# Fitting a nanobody to a helix-turn-helix protein

The site on this helix-turn-helix protein from Taibaiella posed a mixed chemical problem. Its helices and loops displayed aromatic and aliphatic groups beside charged ones, so a binder had to cover greasy surface without stranding polar atoms away from water.

Target sequence: MTIGNRIKAIRMDRNFTQKYIAAALGMSHANYGKFENGKINMSRGRIDLIADLLDVDVAEILAPEQETLQEC

Starting nanobody (VHH): EVQLVESGGGLVEAGGSLRLSCVASGLTFSDYSMAWFRQVPGQEREFVSHISEDGSRTYYADSVKGRFTISRDNAKNAMYLQMNELKPDDTAVYYCAAIRKVPLPGGRNAILLFWGQGTQVTVSS

Here is the predicted structure of the unmutated complex.
């Protein structure tokens, strides 16, 4: 799972639209959407801001999903 | 009416320092986190720094980390950006922003977002 995909899941769980998050980051809605879909990368500073906006520890966003799973 | 007014911009030689200020009115300043963004014409606004409502959490873009320091004084309704070791690449219009999360009916959430008009920072080589 990409960092963008993890943020998408958390944002949806918190009932924020992409529009509101993109605006808070000074990004176009289109570019923010590309980030959530894994098409572009985002700076660490913006990732930290997103974590603060969504009330999660940035480590949960940055941790590989497979570290929480032993085997498939 | 909410107003954010930036000041402290200007022309400075590379290696120099500037301090930007953002003074807010028309809002309860301590309810808002604050941020600095910058913009070069023809590009999207770039995140620079963010500070939480009480000042306990600060965040920086990698390009400015170690050189810029964000602070706030809730008693004066003000936020500041101390910019040291300035580089020509730091040349931009700098905007302050005030950010608050608000709940909406039906369990949705929104972000209240206010922007200042910007202050020009120019770093000559």
């Amino acid at each position: 799972m990409t960092i963008g995909n993890r943020i998408k899941a958390i944002r949806m769980d918190r009932n924020f639209t992409q529009k509101y998050i993109a605006a808070a980051l000074g990004m176009s809605h289109a570019n923010y959407g590309k980030f959530e879909n894994g098409k572009i990368n985002m700076s660490r500073g913006r990732i930290d801001l997103i974590a603060d906006l969504l009330d999660v520890d940035v480590a949960e966003i940055l941790a590989p999903e497979q570290e929480t799973l032993q085997e498939c | 009416e909410v107003q954010l007014v930036e000041s402290g911009g200007g022309l400075v030689e590379a290696g120099g320092s500037l301090r930007l200020s953002c003074v807010a009115s028309g809002l309860t300043f301590s309810d808002y986190s604050m941020a600095w963004f910058r913009q070069v014409p023809g590009q999207e606004r770039e995140f620079v720094s963010h500070i939480s409502e009480d000042g306990s959490r600060t965040y920086y873009a990698d390009s400015v980390k170690g050189r810029f320091t964000i602070s706030r004084d809730n008693a004066k309704n003000a936020m500041y950006l101390q910019m040291n070791e300035l580089k020509p690449d730091d040349t931009a219009v700098y905007y302050c922003a005030a950010i608050r999360k608000v709940p909406l009916p039906g369990g949705r959430n929104a972000i209240l977002l206010f922007w200042g008009q910007g202050t020009q920072v120019t770093v000559s080589s």

Numbering runs sequentially along each chain and follows no antibody scheme. Every structure and every effect on binding came from computation, not experiment.

In the starting model, the binder's framework met the target around Leu25 and Leu49, its CDR2 loop faced target Asp48 and Asp52, and its CDR3 loop covered a hydrophobic patch around target Phe16 and Tyr20. Each mutant was made from, and compared with, the best design so far, called the baseline.

## Y59F and I111D

Binder Tyr59, in CDR2, lay against target Asp48 and hydrogen-bonded to Asp52. Binder Ile111, in CDR3, nestled among target Phe16, Tyr20, Ile21 and Ala24. With Y59F and I111D, the binder was predicted to bind less avidly.

No reliable pose emerged. Losing a hydroxyl or burying a carboxylate could each have been costly, and this mutant did not separate the two.

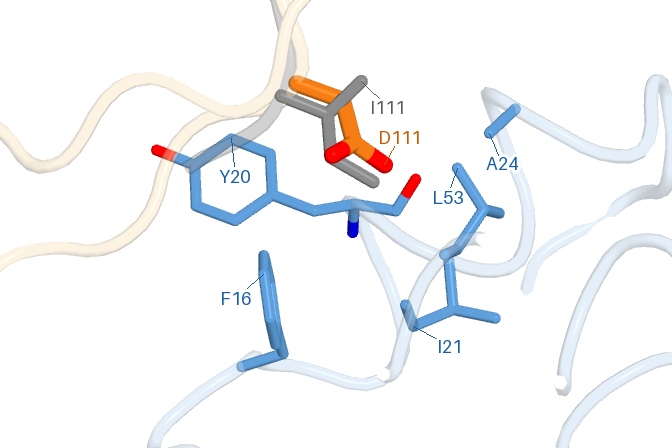
I111D laid onto the earlier design's pose, with the old side chain gray, the new one orange, and target Phe16, Tyr20, Ile21, Ala24 and Leu53 blue. In every panel, a dashed line is a polar contact in that particular model; some don't hold up in repeat predictions, and the text doesn't count them.

## Y59H

This edit replaced the binder's tyrosine beside target Asp48 and Asp52 with histidine. Carrying Y59H, the modelled complex appeared more stable, and the mutant became the baseline.

His59 kept the contact with Asp48 and the hydrogen bond to Asp52, but no longer pressed against the latter. A smaller, more polar ring probably suited this acidic surface, donating a bond with less crowding.

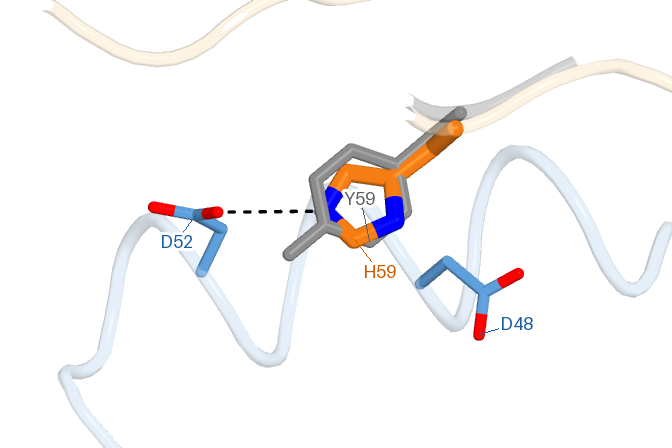
Y59H beside target Asp48 and Asp52.

## R108Y and I111V

In CDR3, binder Arg108 only grazed target Asn15, while Ile111 contacted Phe16, Tyr20, Ile21, Ala24 and, in this baseline, Leu53. The mutant carrying R108Y and I111V fell far short of the baseline in predicted binding.

Tyr108 remained peripheral, and Val111 reached only Phe16 and Tyr20. Valine is one carbon smaller than isoleucine, so looser packing plausibly contributed.

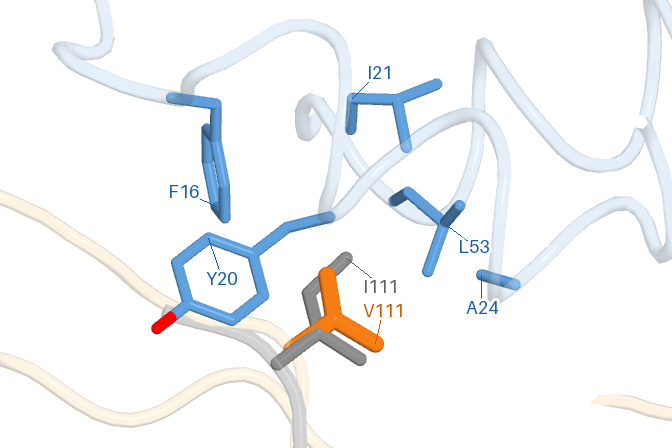
I111V with target Phe16, Tyr20, Ile21, Ala24 and Leu53.

## R57P

Binder Arg57, in CDR2, formed a salt bridge with target Asp52. With R57P, the computed association seemed to deteriorate.

Pro57 hardly reached Asp52. The likely cost was the lost charge pair, although proline might also have strained the backbone.

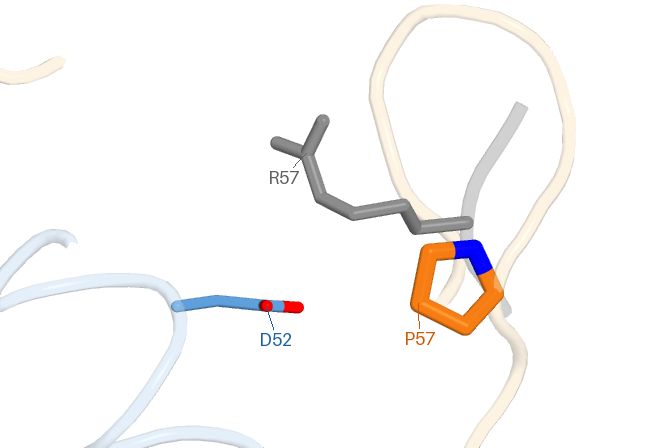
R57P beside target Asp52.

## I111V

Here binder Ile111, on the target's hydrophobic patch, was shortened with no accompanying edit. With I111V, the binder was expected to hold the target less avidly.

Val111 again lost target Ile21, Ala24 and Leu53, suggesting that the patch needed isoleucine's reach. The setback was smaller than when R108Y was present, so that tyrosine apparently added a cost that its sparse contacts did not explain.

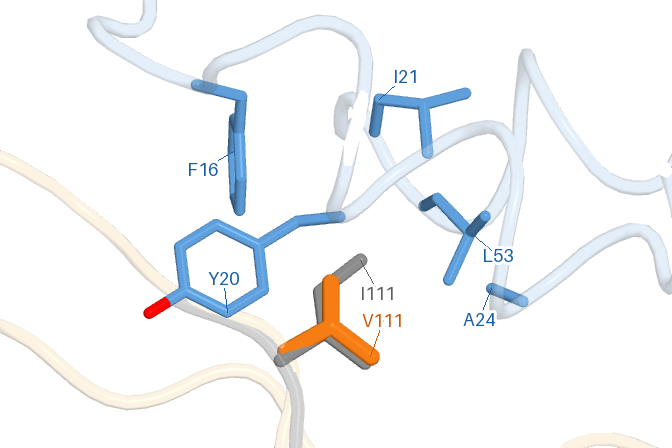
I111V facing target Phe16, Tyr20, Ile21, Ala24 and Leu53.

## I111V and L113M

Binder Leu113, in CDR3, rested on target Ala23 and Ala24, adjoining the patch under Ile111. Carrying I111V and L113M, the modelled complex appeared far less stable than the baseline.

The binder could not be placed with confidence. Since valine alone had cost less, methionine seemed to deepen the loss, perhaps because its flexible chain fitted the alanines less snugly.

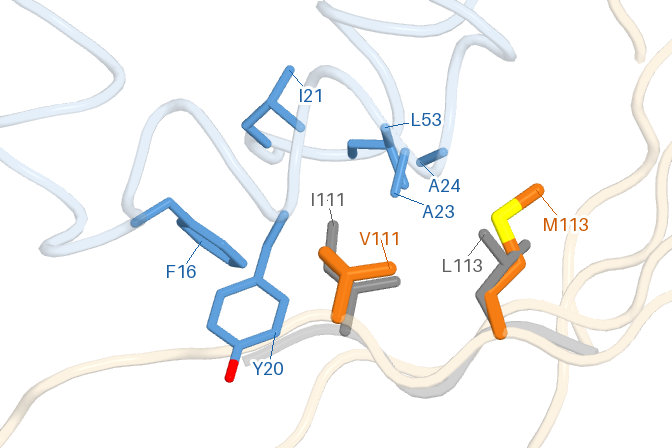
I111V and L113M with target Phe16, Tyr20, Ile21, Ala23, Ala24 and Leu53.

## R108M

This edit removed the charge of binder Arg108, which only brushed target Asn15. The R108M mutant roughly matched the baseline in predicted binding and was not carried forward.

Met108 settled against target Asn15 and Phe16. The extra contact brought no evident gain, possibly because ordering a flexible side chain at the rim cost as much as it returned.

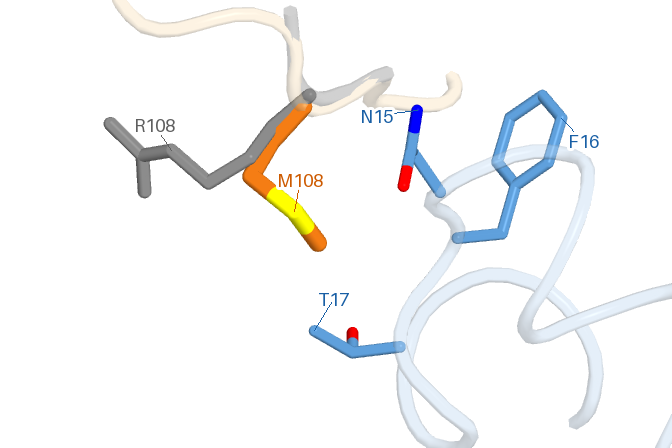
R108M near target Asn15, Phe16 and Thr17.

## R108N and L113M

Binder Arg108 lay at the fringe of target Asn15, and binder Leu113 covered target Ala23 and Ala24. With R108N and L113M, the predicted association weakened.

Asn108 stayed marginal, Met113 retained only Ala24, and elsewhere binder His59 lost its hydrogen bond to target Asp52. Both losses may have mattered, but neither edit could be blamed alone.

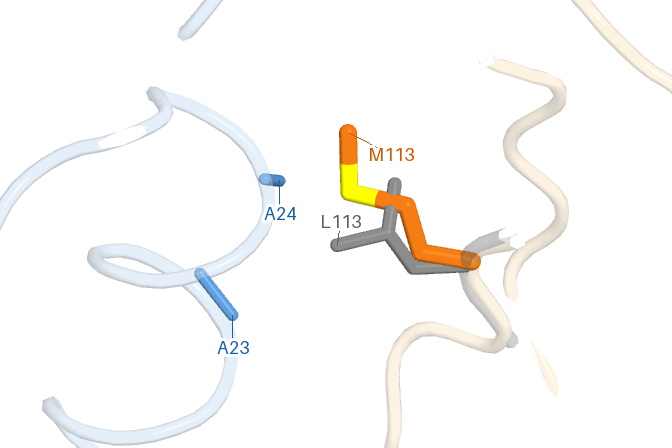
L113M beside target Ala23 and Ala24.

## I99W and I111L

Binder Ile99, in CDR3, skimmed target Ala24 and Leu53, both part of the patch that Ile111 covered. With I99W and I111L, the binder was predicted to bind far less avidly.

There was no trustworthy pose to inspect. Tryptophan may have been too bulky, or leucine may have branched in the wrong place. Keeping both positions hydrophobic was apparently not enough.

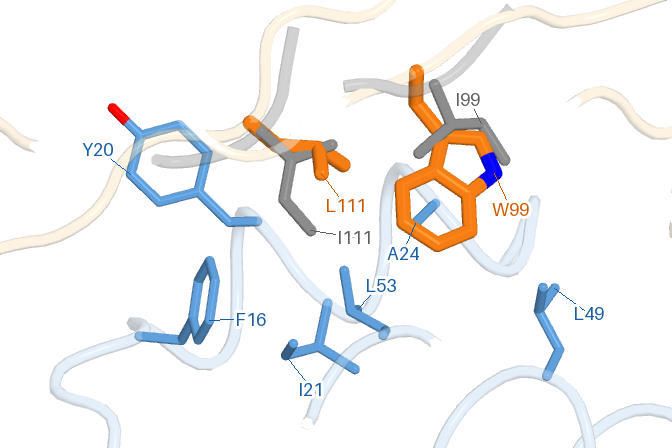
I99W and I111L with target Phe16, Tyr20, Ile21, Ala24, Leu49 and Leu53.

## L104F

Binder Leu104, in CDR3, made glancing contact with target Tyr20. Carrying L104F, the computed complex appeared less stable than the baseline.

Phe104 neither stacked on Tyr20 nor found another steady partner. So small a change in contact explained little, though the ring might have disturbed the loop's shape.

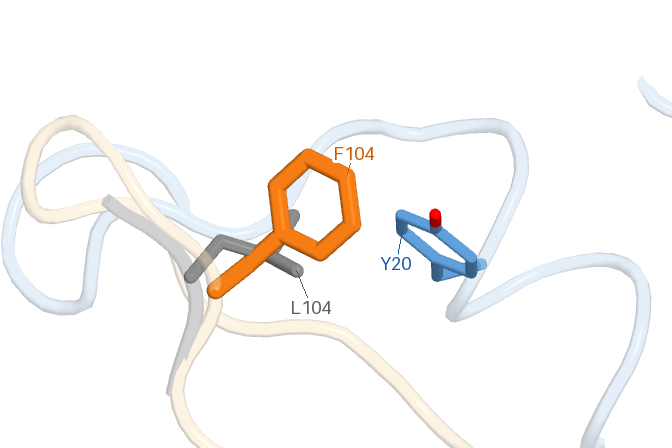
L104F with target Tyr20.

## L113Y

This edit put an aromatic ring where binder Leu113 met target Ala23 and Ala24. The L113Y mutant underperformed the baseline in predicted binding by a wide margin.

Its pose was uncertain. Alanines on a helix have little freedom to move aside, so tyrosine may have propped the surfaces apart.

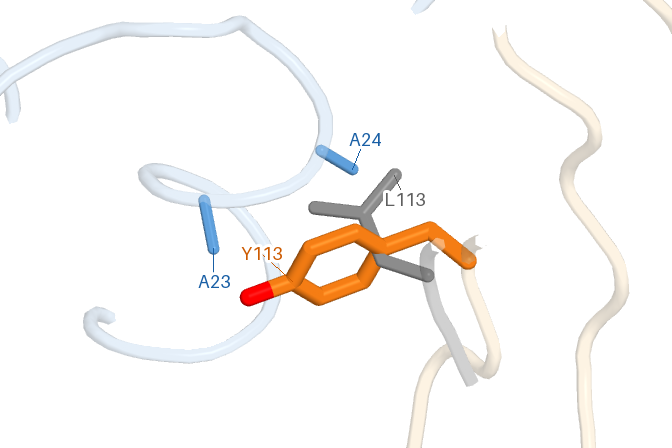
L113Y beside target Ala23 and Ala24.

## T58I and G107P

Binder Thr58, in CDR2, had no lasting target contact, while Gly107, in CDR3, hydrogen-bonded through its backbone to target Asn15. With T58I and G107P, the modelled association seemed to improve, and both edits joined Y59H in the baseline.

Pro107 kept the backbone bond, and Ile58 still had no steady contact, but neighbouring Arg57 now lay against target Asp52 as well as pairing with its charge. Proline may have stiffened CDR3 in a useful shape, or isoleucine may have repositioned CDR2. Neither edit was tested alone.

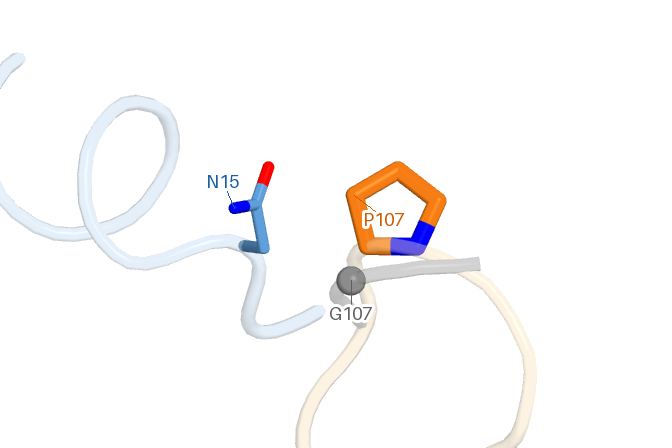
G107P beside target Asn15.

## A110P

Binder Ala110, in CDR3, sat against target Tyr20. With A110P, the binder was expected to bind much less avidly.

No dependable pose was found. Proline removes the backbone NH and restricts rotation, and this stretch of the loop probably could not accommodate those changes.

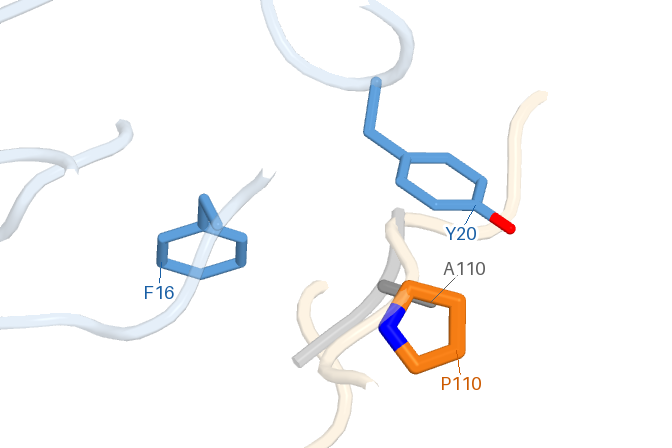
A110P with target Phe16 and Tyr20.

## N109I and L113M

Binder Asn109, in CDR3, hydrogen-bonded to the backbone of target Arg14, shared a backbone-to-backbone bond with Asn15 and leaned on Phe16. Binder Leu113 covered target Ala23 and Ala24. Carrying N109I and L113M, the predicted complex appeared far less stable than the baseline.

The new contacts could not be established. Isoleucine's side chain cannot form hydrogen bonds, which offered one likely reason, but methionine may have shared the blame.

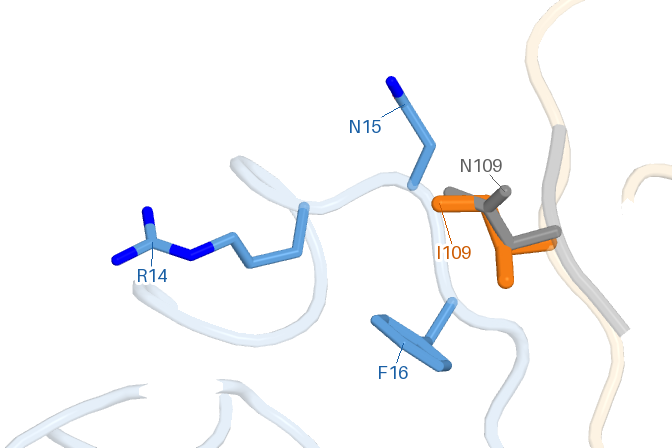
N109I with target Arg14, Asn15 and Phe16.

## N109D

This edit turned the amide of binder Asn109, beside target Arg14, Asn15 and Phe16, into a carboxylate of similar size. The N109D mutant trailed far behind the baseline in computed binding.

Its placement was again unreliable. Asparagine can donate a hydrogen bond to a backbone carbonyl, whereas aspartate would repel that oxygen. Both replacements tried here lacked a side-chain donor, suggesting that the bond to Arg14 mattered.

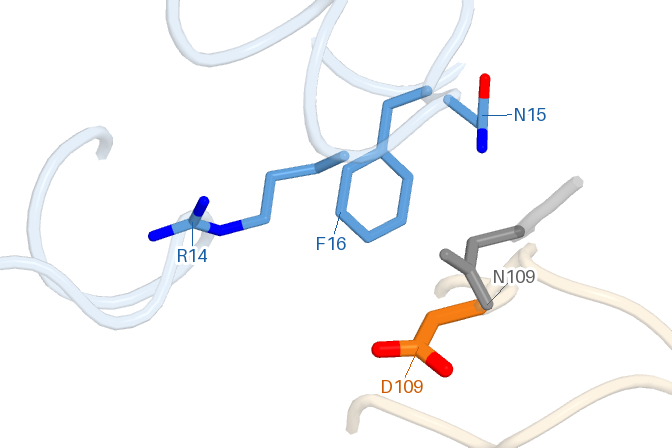
N109D with target Arg14, Asn15 and Phe16.

## I99M

Binder Ile99 scarcely reached target Ala24 and Leu53. With I99M, the predicted association seemed to improve, and the edit was kept.

Met99 made firmer contact with Ala24. Its slender, unbranched chain probably reached into space that isoleucine left empty and that the earlier tryptophan may have overfilled.

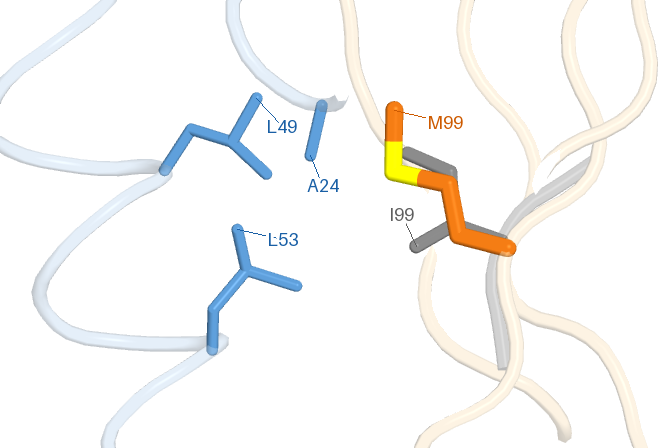
I99M with target Ala24, Leu49 and Leu53.

## The design carrying T58I, Y59H, I99M and G107P

The best design overall combined these four edits. It was predicted to bind far better than the starting nanobody, and its interface was modelled with confidence.

Final sequence: EVQLVESGGGLVEAGGSLRLSCVASGLTFSDYSMAWFRQVPGQEREFVSHISEDGSRIHYADSVKGRFTISRDNAKNAMYLQMNELKPDDTAVYYCAAMRKVPLPGPRNAILLFWGQGTQVTVSS

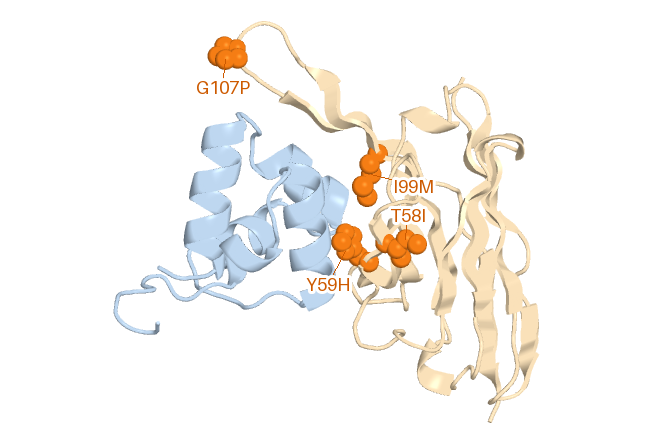
The whole final complex, with the target pale blue, the binder pale orange and the side chains that differ from the start as orange spheres.

## What the target wanted from a binder

On the hydrophobic patch, the predictions favored closely fitted aliphatic side chains: binder Ile111 against target Phe16, Tyr20, Ala24 and Leu53, binder Leu113 against Ala23, and binder Met99 against Ala24. Around it they favored hydrogen-bond donors and positive charge, with binder Asn109 on the backbone of target Arg14, and binder Arg57 and His59 on target Asp52.

Other modelled contacts persisted but were never tested. Binder Lys101 paired with target Asp55, while framework Phe37 and Phe47 covered target Leu25 and Leu49, respectively.

The predictions argued against shortening binder Ile111, removing the donor at 109 or the salt bridge at 57, and adding aromatic bulk at 104 or 113. Methionine at 113 was suspect, though only tried alongside other edits, and extra contact at 108 earned nothing. Proline depended on its setting: it was compatible with improved predicted binding at 107, where the backbone bond survived, but was disfavored at 57 and 110.